Seventeen words would not describe this interface well, so here it is side chain by side chain: a nanobody against a YCII-related domain

The starting design was a 126-residue nanobody set against a YCII-related domain-containing protein from Acidobacteriaceae, which it gripped mostly through CDR3, with some help from CDR2. All structures and binding outcomes described here were computed, not measured.

Target sequence: MPPTRPRAENIPRNLKPYFIALFRAGERWNQTEGAEDLPAQQLTFLRTQFEAGVYRAAGPITDGGPISAMAIIEADSLEAAKSVAAQDPAVVAARLVVEVHTALLPALDAVRAEY

Starting nanobody: QVQLVESGGGSVQAGGSLRLSCAASGNTSSILLMGWFRQAPGKEREGVAALIVLSGQTYYADSVKGRFTVSLDNAKNTVYLQMNSLKPEDTALYYCAANQGWAVGYPLIASAYDYWGQGTQVTVSA

Computed backbone of the complex, before any changes:
Amino acid sequence: MPPTRPRAENIPRNLKPYFIALFRAGERWNQTEGAEDLPAQQLTFLRTQFEAGVYRAAGPITDGGPISAMAIIEADSLEAAKSVAAQDPAVVAARLVVEVHTALLPALDAVRAEY
Amino acid sequence: QVQLVESGGGSVQAGGSLRLSCAASGNTSSILLMGWFRQAPGKEREGVAALIVLSGQTYYADSVKGRFTVSLDNAKNTVYLQMNSLKPEDTALYYCAANQGWAVGYPLIASAYDYWGQGTQVTVSA
């Protein structure tokens, strides 16, 4: 049972560090030549990061704006988070460009992904 | 499971128009990307047009830009391909495809699509 009386109005107060990756279209964002294997390679990469607990959330952003996708990363440092995000096959292929930011969020539960 | 059924194919003279329809059924609420592909005899399948369901953003192959328009009727779970100013080079078997996963970033890449229709023939005579 959750508590019947919230502690200090039941607002999360213990924020944990995470890293937020934001992905934008890169120089080769619309290239089809040589890209046939890229969707599967990216899915395999994402599955690996979810299973390792490094990506806590990830997905496309579908509003048609300048940000194409995002991920929330749990890592030991900003440099570690940047290194993992840079390994995304779409980033390696210059289809996406990633920027990584520090953030504080309430602790996240494990993410369940279906493949 | 998603099922896709194309219709609207046929024969037309060059310069004419056709409208293809693709009705989606089954677990359609999670469809994120719908696309049209075509394959002419002796050629590889190629992406023609695609649409992101949530935003309505569209993508076109260079060979069809300005002539073809993809659109969606959410109420009927149906995507359309309006084909104007048809050329003999547009003759092909046209396939509808859908994706429910991560691959919305690959709108004209066939390997990004999980579900495929059986195709509808378009024949354009000189």

Residues are numbered sequentially along each chain, not by an antibody scheme. In CDR3, Trp102 lay against a helix and a strand of the target, at Leu46 and Ala58 to Pro60. The binder's Tyr106 sat among target Leu38, Pro39, Gln42 and Arg95, while its Ile109 and Ser111 met the target loop bearing Glu36. CDR2 touched target Trp29, Thr62 and Asp63. Each variant was made by editing the incumbent, the best design so far, and was compared with it.

S55N, in CDR2, was predicted to be neutral. Ser55 had rested against target Asp63, whereas the asparagine hydrogen-bonded to the backbone of target Thr62. One small polar contact seems to have been worth about as much as the other, and serine stayed.

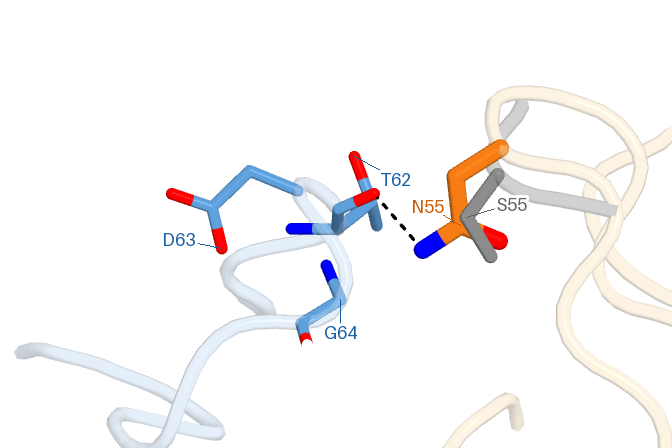
S55N beside target Thr62, Asp63 and Gly64, with the old side chain in gray, the new one in orange and target residues in blue. Dashes in these pictures mark polar contacts in a single prediction; the text goes by what most predictions agree on, which may be fewer bonds.

V104I, in CDR3, also left predicted affinity about the same. Both valine and isoleucine leaned on target Pro60, and the extra carbon found no new partner. The starting design remained the incumbent.

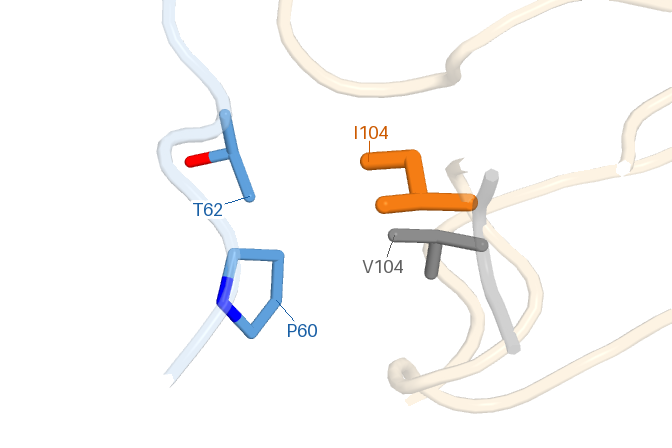
V104I with target Pro60 and Thr62.

G105L+A110K, both in CDR3, was predicted to improve binding greatly. Leu105 kept the backbone hydrogen bond that glycine had made to target Arg95 and added a side chain against target Ser68 and Ala69. Ala110 had only grazed target Glu36, but lysine lay along it and formed a salt bridge. Filling space beside a strand and pairing opposite charges are both plausible gains, though their shares cannot be separated here. This variant became the incumbent.

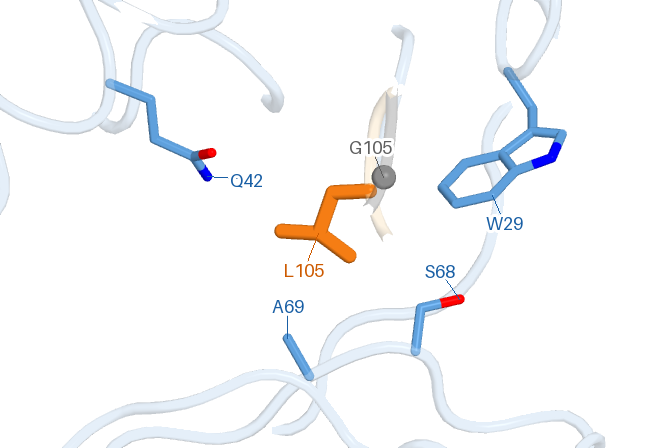
G105L with target Trp29, Gln42, Ser68 and Ala69.

L54Q+S111Y, spanning CDR2 and CDR3, was predicted to impair binding. Gln54 made a hydrogen bond to target Thr62, which leucine had hardly reached. Tyr111, however, merely rested on target Glu36, where serine had hydrogen-bonded to both side chain and backbone. The binder's Ile109 and Lys110 also lost packing against that loop. The bulky ring may have disturbed a close polar fit, but neither edit was tested alone.

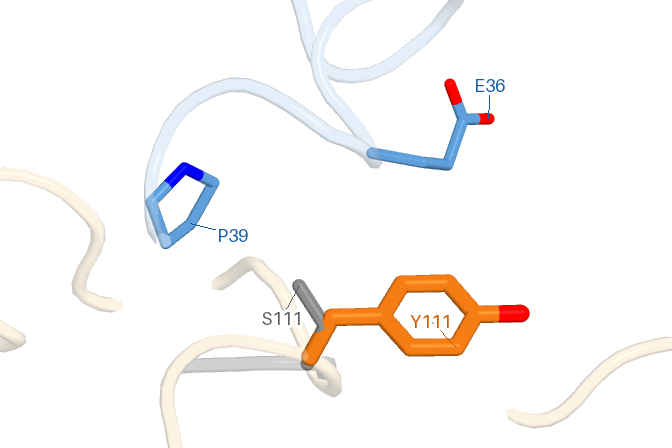
S111Y with target Glu36 and Pro39.

With I109E+S111R, predicted affinity was much lower. Ile109 had spanned target Thr32, Ala35, Glu36 and Pro39; glutamate kept only Glu36 and Pro39, bringing a negative charge near an acidic residue. Arg111 gained a salt bridge to target Asp37 but gave up serine's hydrogen bonds to Glu36. Contacts made by the binder's Ser55, Trp102 and Lys110 were lost too, so the new charge pair apparently could not offset the wider disruption.

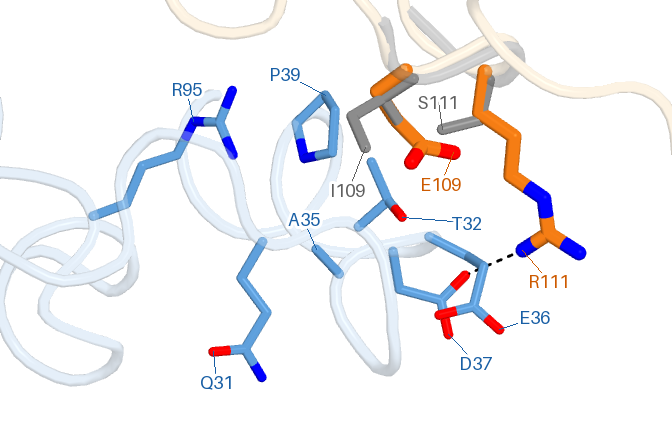
I109E+S111R with target residues including Thr32, Ala35, Glu36, Asp37 and Pro39.

Y106L was predicted to be strongly deleterious. Leucine still touched target Leu38, Pro39 and Arg95, but lost the packing and hydrogen bond that tyrosine had made with Gln42. The backbone bond from binder Leu105 to target Arg95 went as well. Hydrophobicity alone seems insufficient at a site that had accommodated both a flat ring and a hydroxyl.

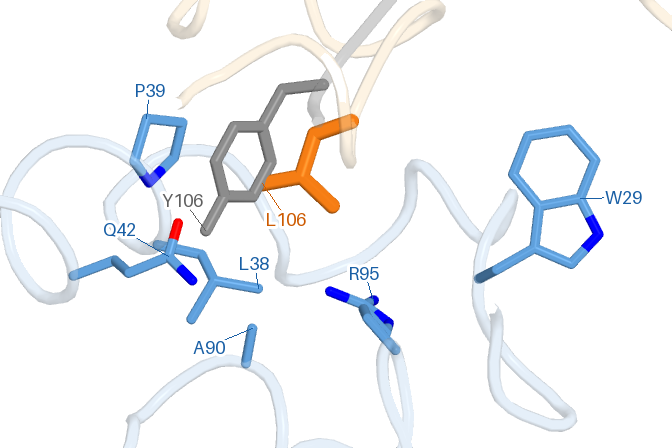
Y106L with target residues including Leu38, Pro39, Gln42 and Arg95.

A112F, further along CDR3, was predicted to impair binding severely. Alanine had sat against target Pro39, and phenylalanine reached on to Leu43. Meanwhile, the binder's Lys110 lost its salt bridge to target Glu36, and Ser111 lost hydrogen bonds to the same residue. The larger side chain probably pushed this stretch of CDR3 out of position.

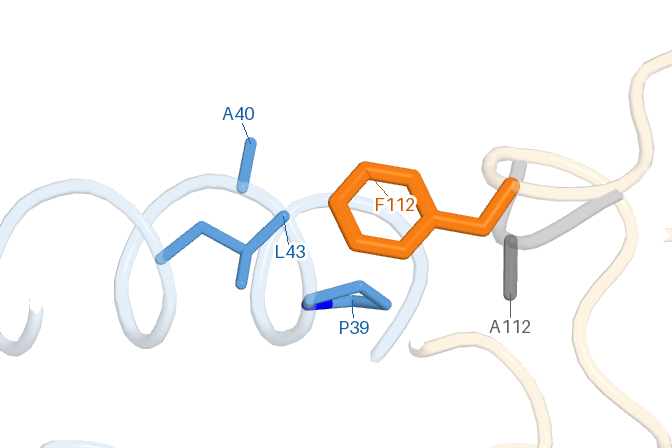
A112F with target Pro39, Ala40 and Leu43.

Y106R gave a much lower predicted affinity. The variant could not be placed on the target with confidence, so its contacts are unknown. A positive charge might be unwelcome where tyrosine had lain between nonpolar target residues and the positively charged Arg95.

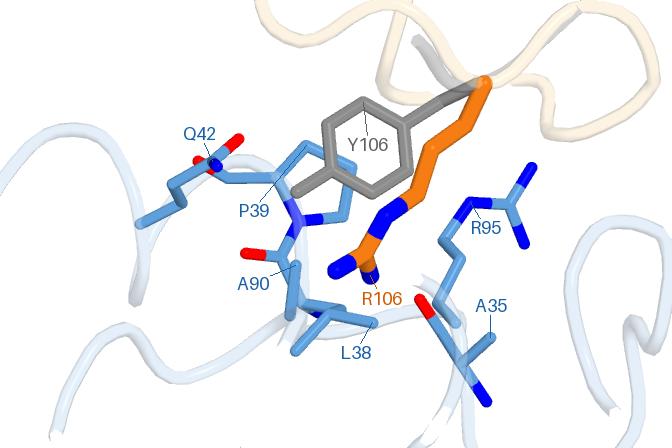
Y106R, laid onto the earlier design's pose, with target residues including Leu38, Pro39, Gln42 and Arg95.

Y106A was likewise predicted to be highly deleterious. Alanine only brushed target Pro39 and Arg95, leaving most of tyrosine's site empty. The binder's Ile52 picked up a contact with target Thr62, but the Leu105 backbone bond and the Lys110 salt bridge disappeared. Together, the replacements at 106 suggest that tyrosine both filled its own site and steadied the surrounding loop.

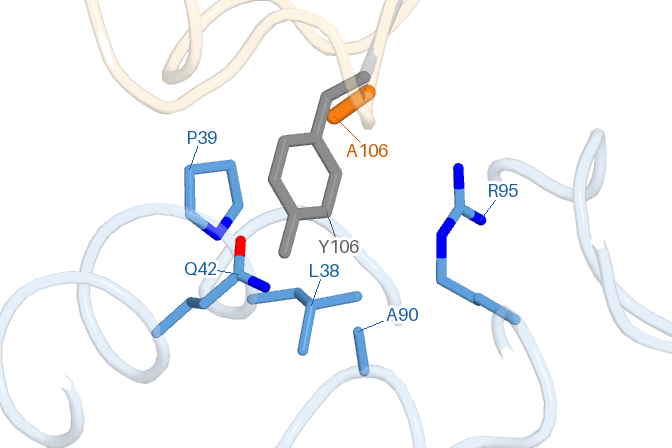
Y106A with target Leu38, Pro39, Gln42, Ala90 and Arg95.

L108Y, also in CDR3, was predicted to impair binding. Leucine had made only glancing contact with target Thr32, while tyrosine settled against both Asn30 and Thr32. These added contacts do not explain the decline, and leucine was retained.

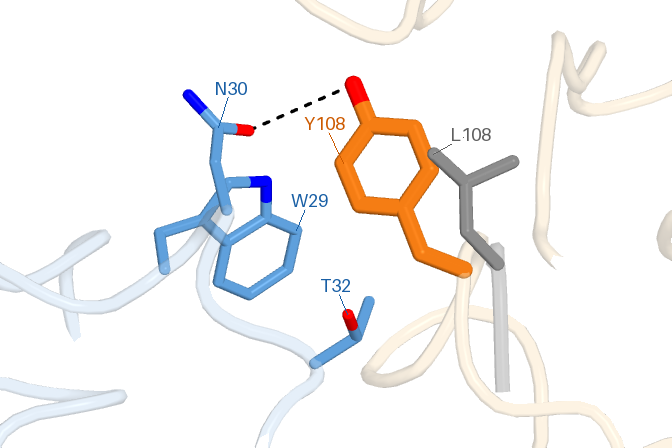
L108Y with target Trp29, Asn30 and Thr32.

For I109K, predicted affinity fell sharply. Lysine exchanged isoleucine's broad packing for hydrogen bonds to the backbone of target Gln31 and Gly34, and its charge came close to target Arg95. The neighbouring Lys110 also lost its salt bridge. Repulsion and lost nonpolar contact probably outweighed the new bonds.

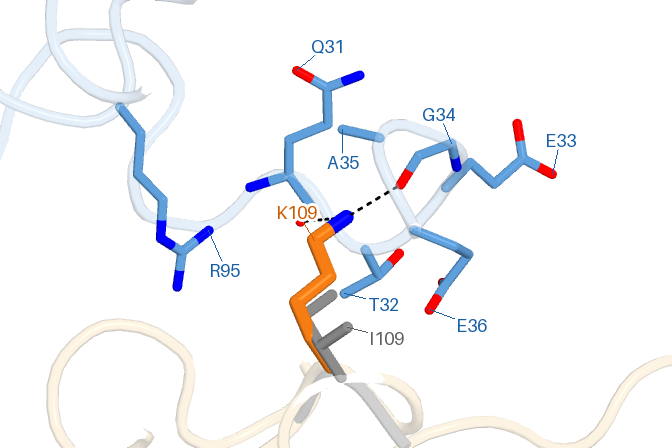
I109K with the target loop from Gln31 to Glu36, and target Arg95.

L105I was predicted to be deleterious. Isoleucine kept the backbone bond to target Arg95 and the contact with Ser68, but touched Trp29 in place of Ala69. Since the two side chains are isomers, shape is the likely cause: branching next to the backbone may fit this site less well.

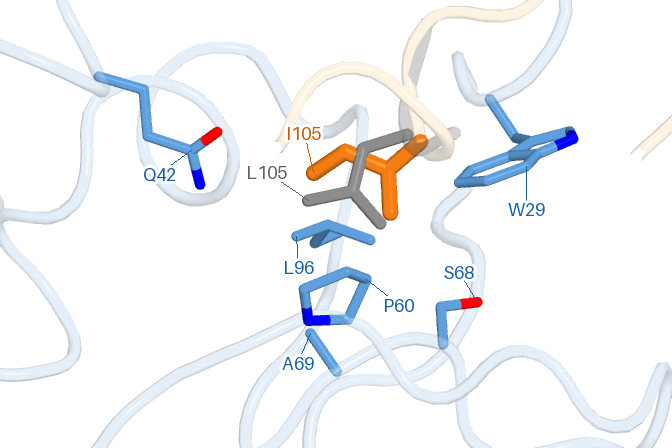
L105I with target residues including Trp29, Ser68 and Ala69.

V53A, in CDR2, was predicted to improve binding. Neither valine nor alanine had a persistent contact with the target. Elsewhere, binder Trp102 gained packing on target Gln42, while Leu105 lost its contact with target Ala69 and Lys110 lost its salt bridge. A smaller residue may have let the loops settle differently, although these mixed changes give no clear explanation. The variant became the incumbent.

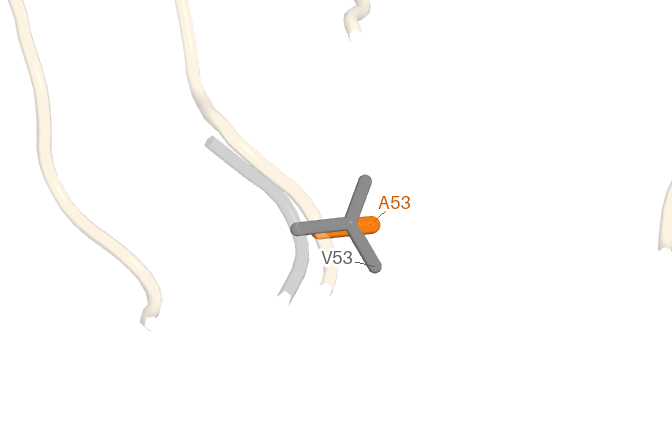
V53A, with no target residue near enough to be drawn.

S30G, in CDR1, lowered predicted affinity. This position made no lasting target contact with either residue. The salt bridge from binder Lys110 to target Glu36 returned, and Leu105 lost a contact with target Trp29. Glycine may have loosened CDR1, but the contacts leave the cause open. Serine stayed.

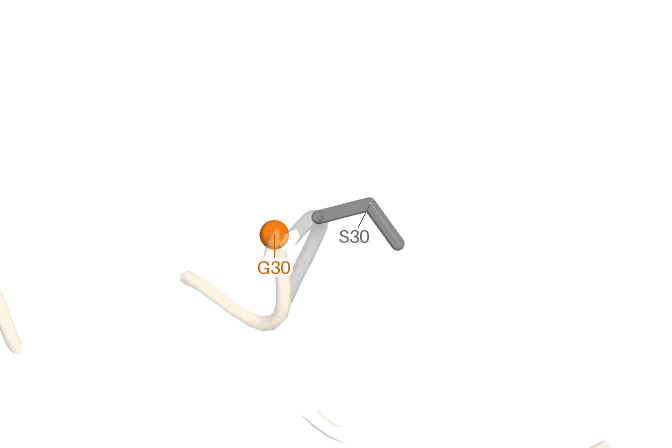
S30G, with no target residue within drawing range.

I31V, next door in CDR1, was predicted to be beneficial. Neither side chain steadily touched the target, so the contacts do not account for the gain, and any effect was presumably indirect. The edit was carried forward into a new incumbent.

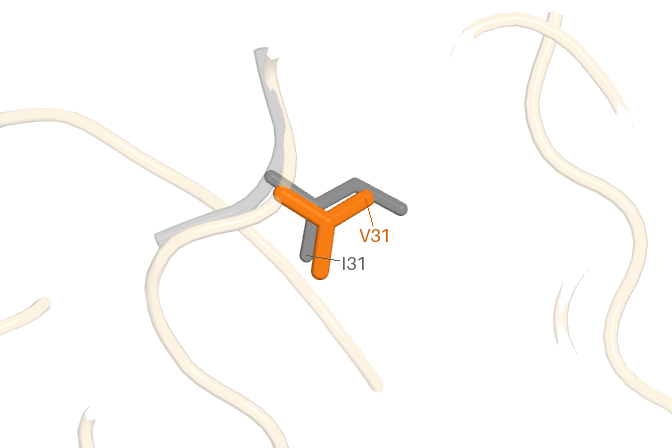
I31V, shown without target residues because none lies close enough.

L105I, made again on this incumbent, was predicted to impair binding greatly. Leucine here touched target Ser68 and bonded through its backbone to Arg95; isoleucine kept both and added Trp29. Because leucine was favored even without a contact to target Ala69, that contact cannot be the whole explanation. A preference for leucine's shape, or the backbone geometry it allows, would fit both results.

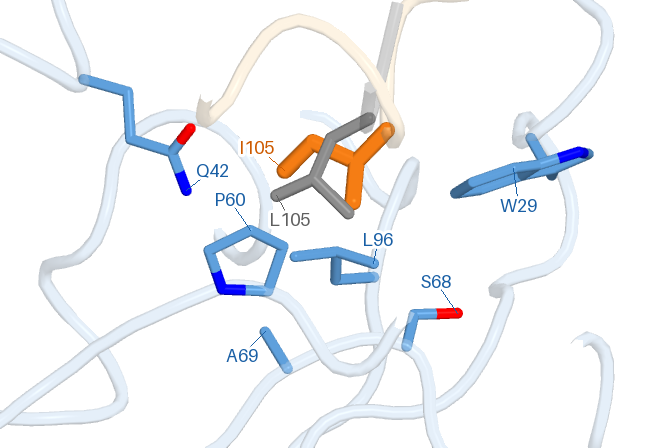
L105I on the later incumbent, with target residues including Trp29, Ser68 and Ala69.

I109V was predicted to be neutral. Valine no longer reached target Thr32 but still covered Ala35, Glu36 and Pro39, suggesting that this smaller patch supplied most of what the position needed. The incumbent kept its isoleucine.

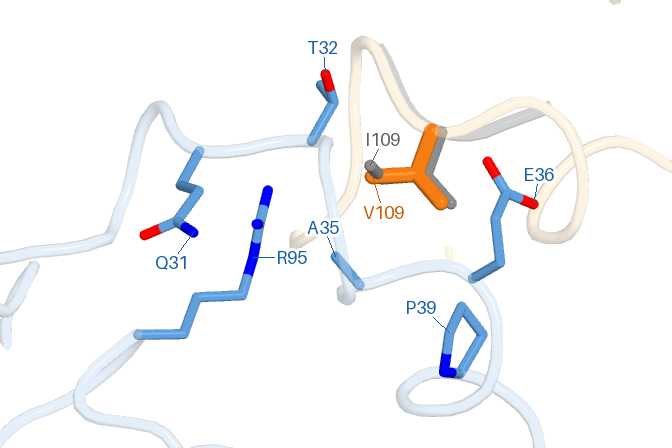
I109V with target residues including Thr32, Ala35, Glu36 and Pro39.

The best design overall was therefore I31V+V53A+G105L+A110K. Its predicted binding was far better than the starting design's, and its interface was modelled with confidence, with the salt bridge from Lys110 to target Glu36 present.

Final nanobody: QVQLVESGGGSVQAGGSLRLSCAASGNTSSVLLMGWFRQAPGKEREGVAALIALSGQTYYADSVKGRFTVSLDNAKNTVYLQMNSLKPEDTALYYCAANQGWAVLYPLIKSAYDYWGQGTQVTVSA

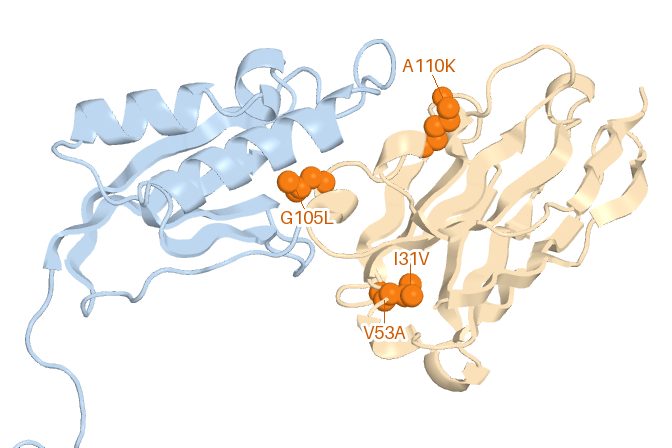
The final complex, with the target in pale blue, the binder in pale orange and side chains that differ from the start as orange spheres.

Against this target, the predictions favor an interface carried by CDR3. Binder Trp102, which was never varied, covered the broad patch formed by target Gln42, Leu43, Leu46, Ala58 to Pro60 and Ala69. Position 106 called for tyrosine, with its ring among target Leu38, Pro39 and Arg95 and a hydrogen bond to Gln42. Leucine was preferred to isoleucine at 105, whereas either valine or isoleucine served at 104 and 109. Around target Glu36, the favored arrangement was Lys110, introduced together with Leu105, followed by a hydrogen-bonding Ser111 and a small Ala112. Away from the interface, slightly smaller nonpolar residues at 31 and 53 were predicted to help.

The predictions argue against replacing Tyr106, putting a charge at 109, or adding aromatic bulk at 108 or 112, and both variants with a large residue at 111 also fared worse. New contacts counted for little when they came with the loss of the close fit around target Glu36 and Arg95.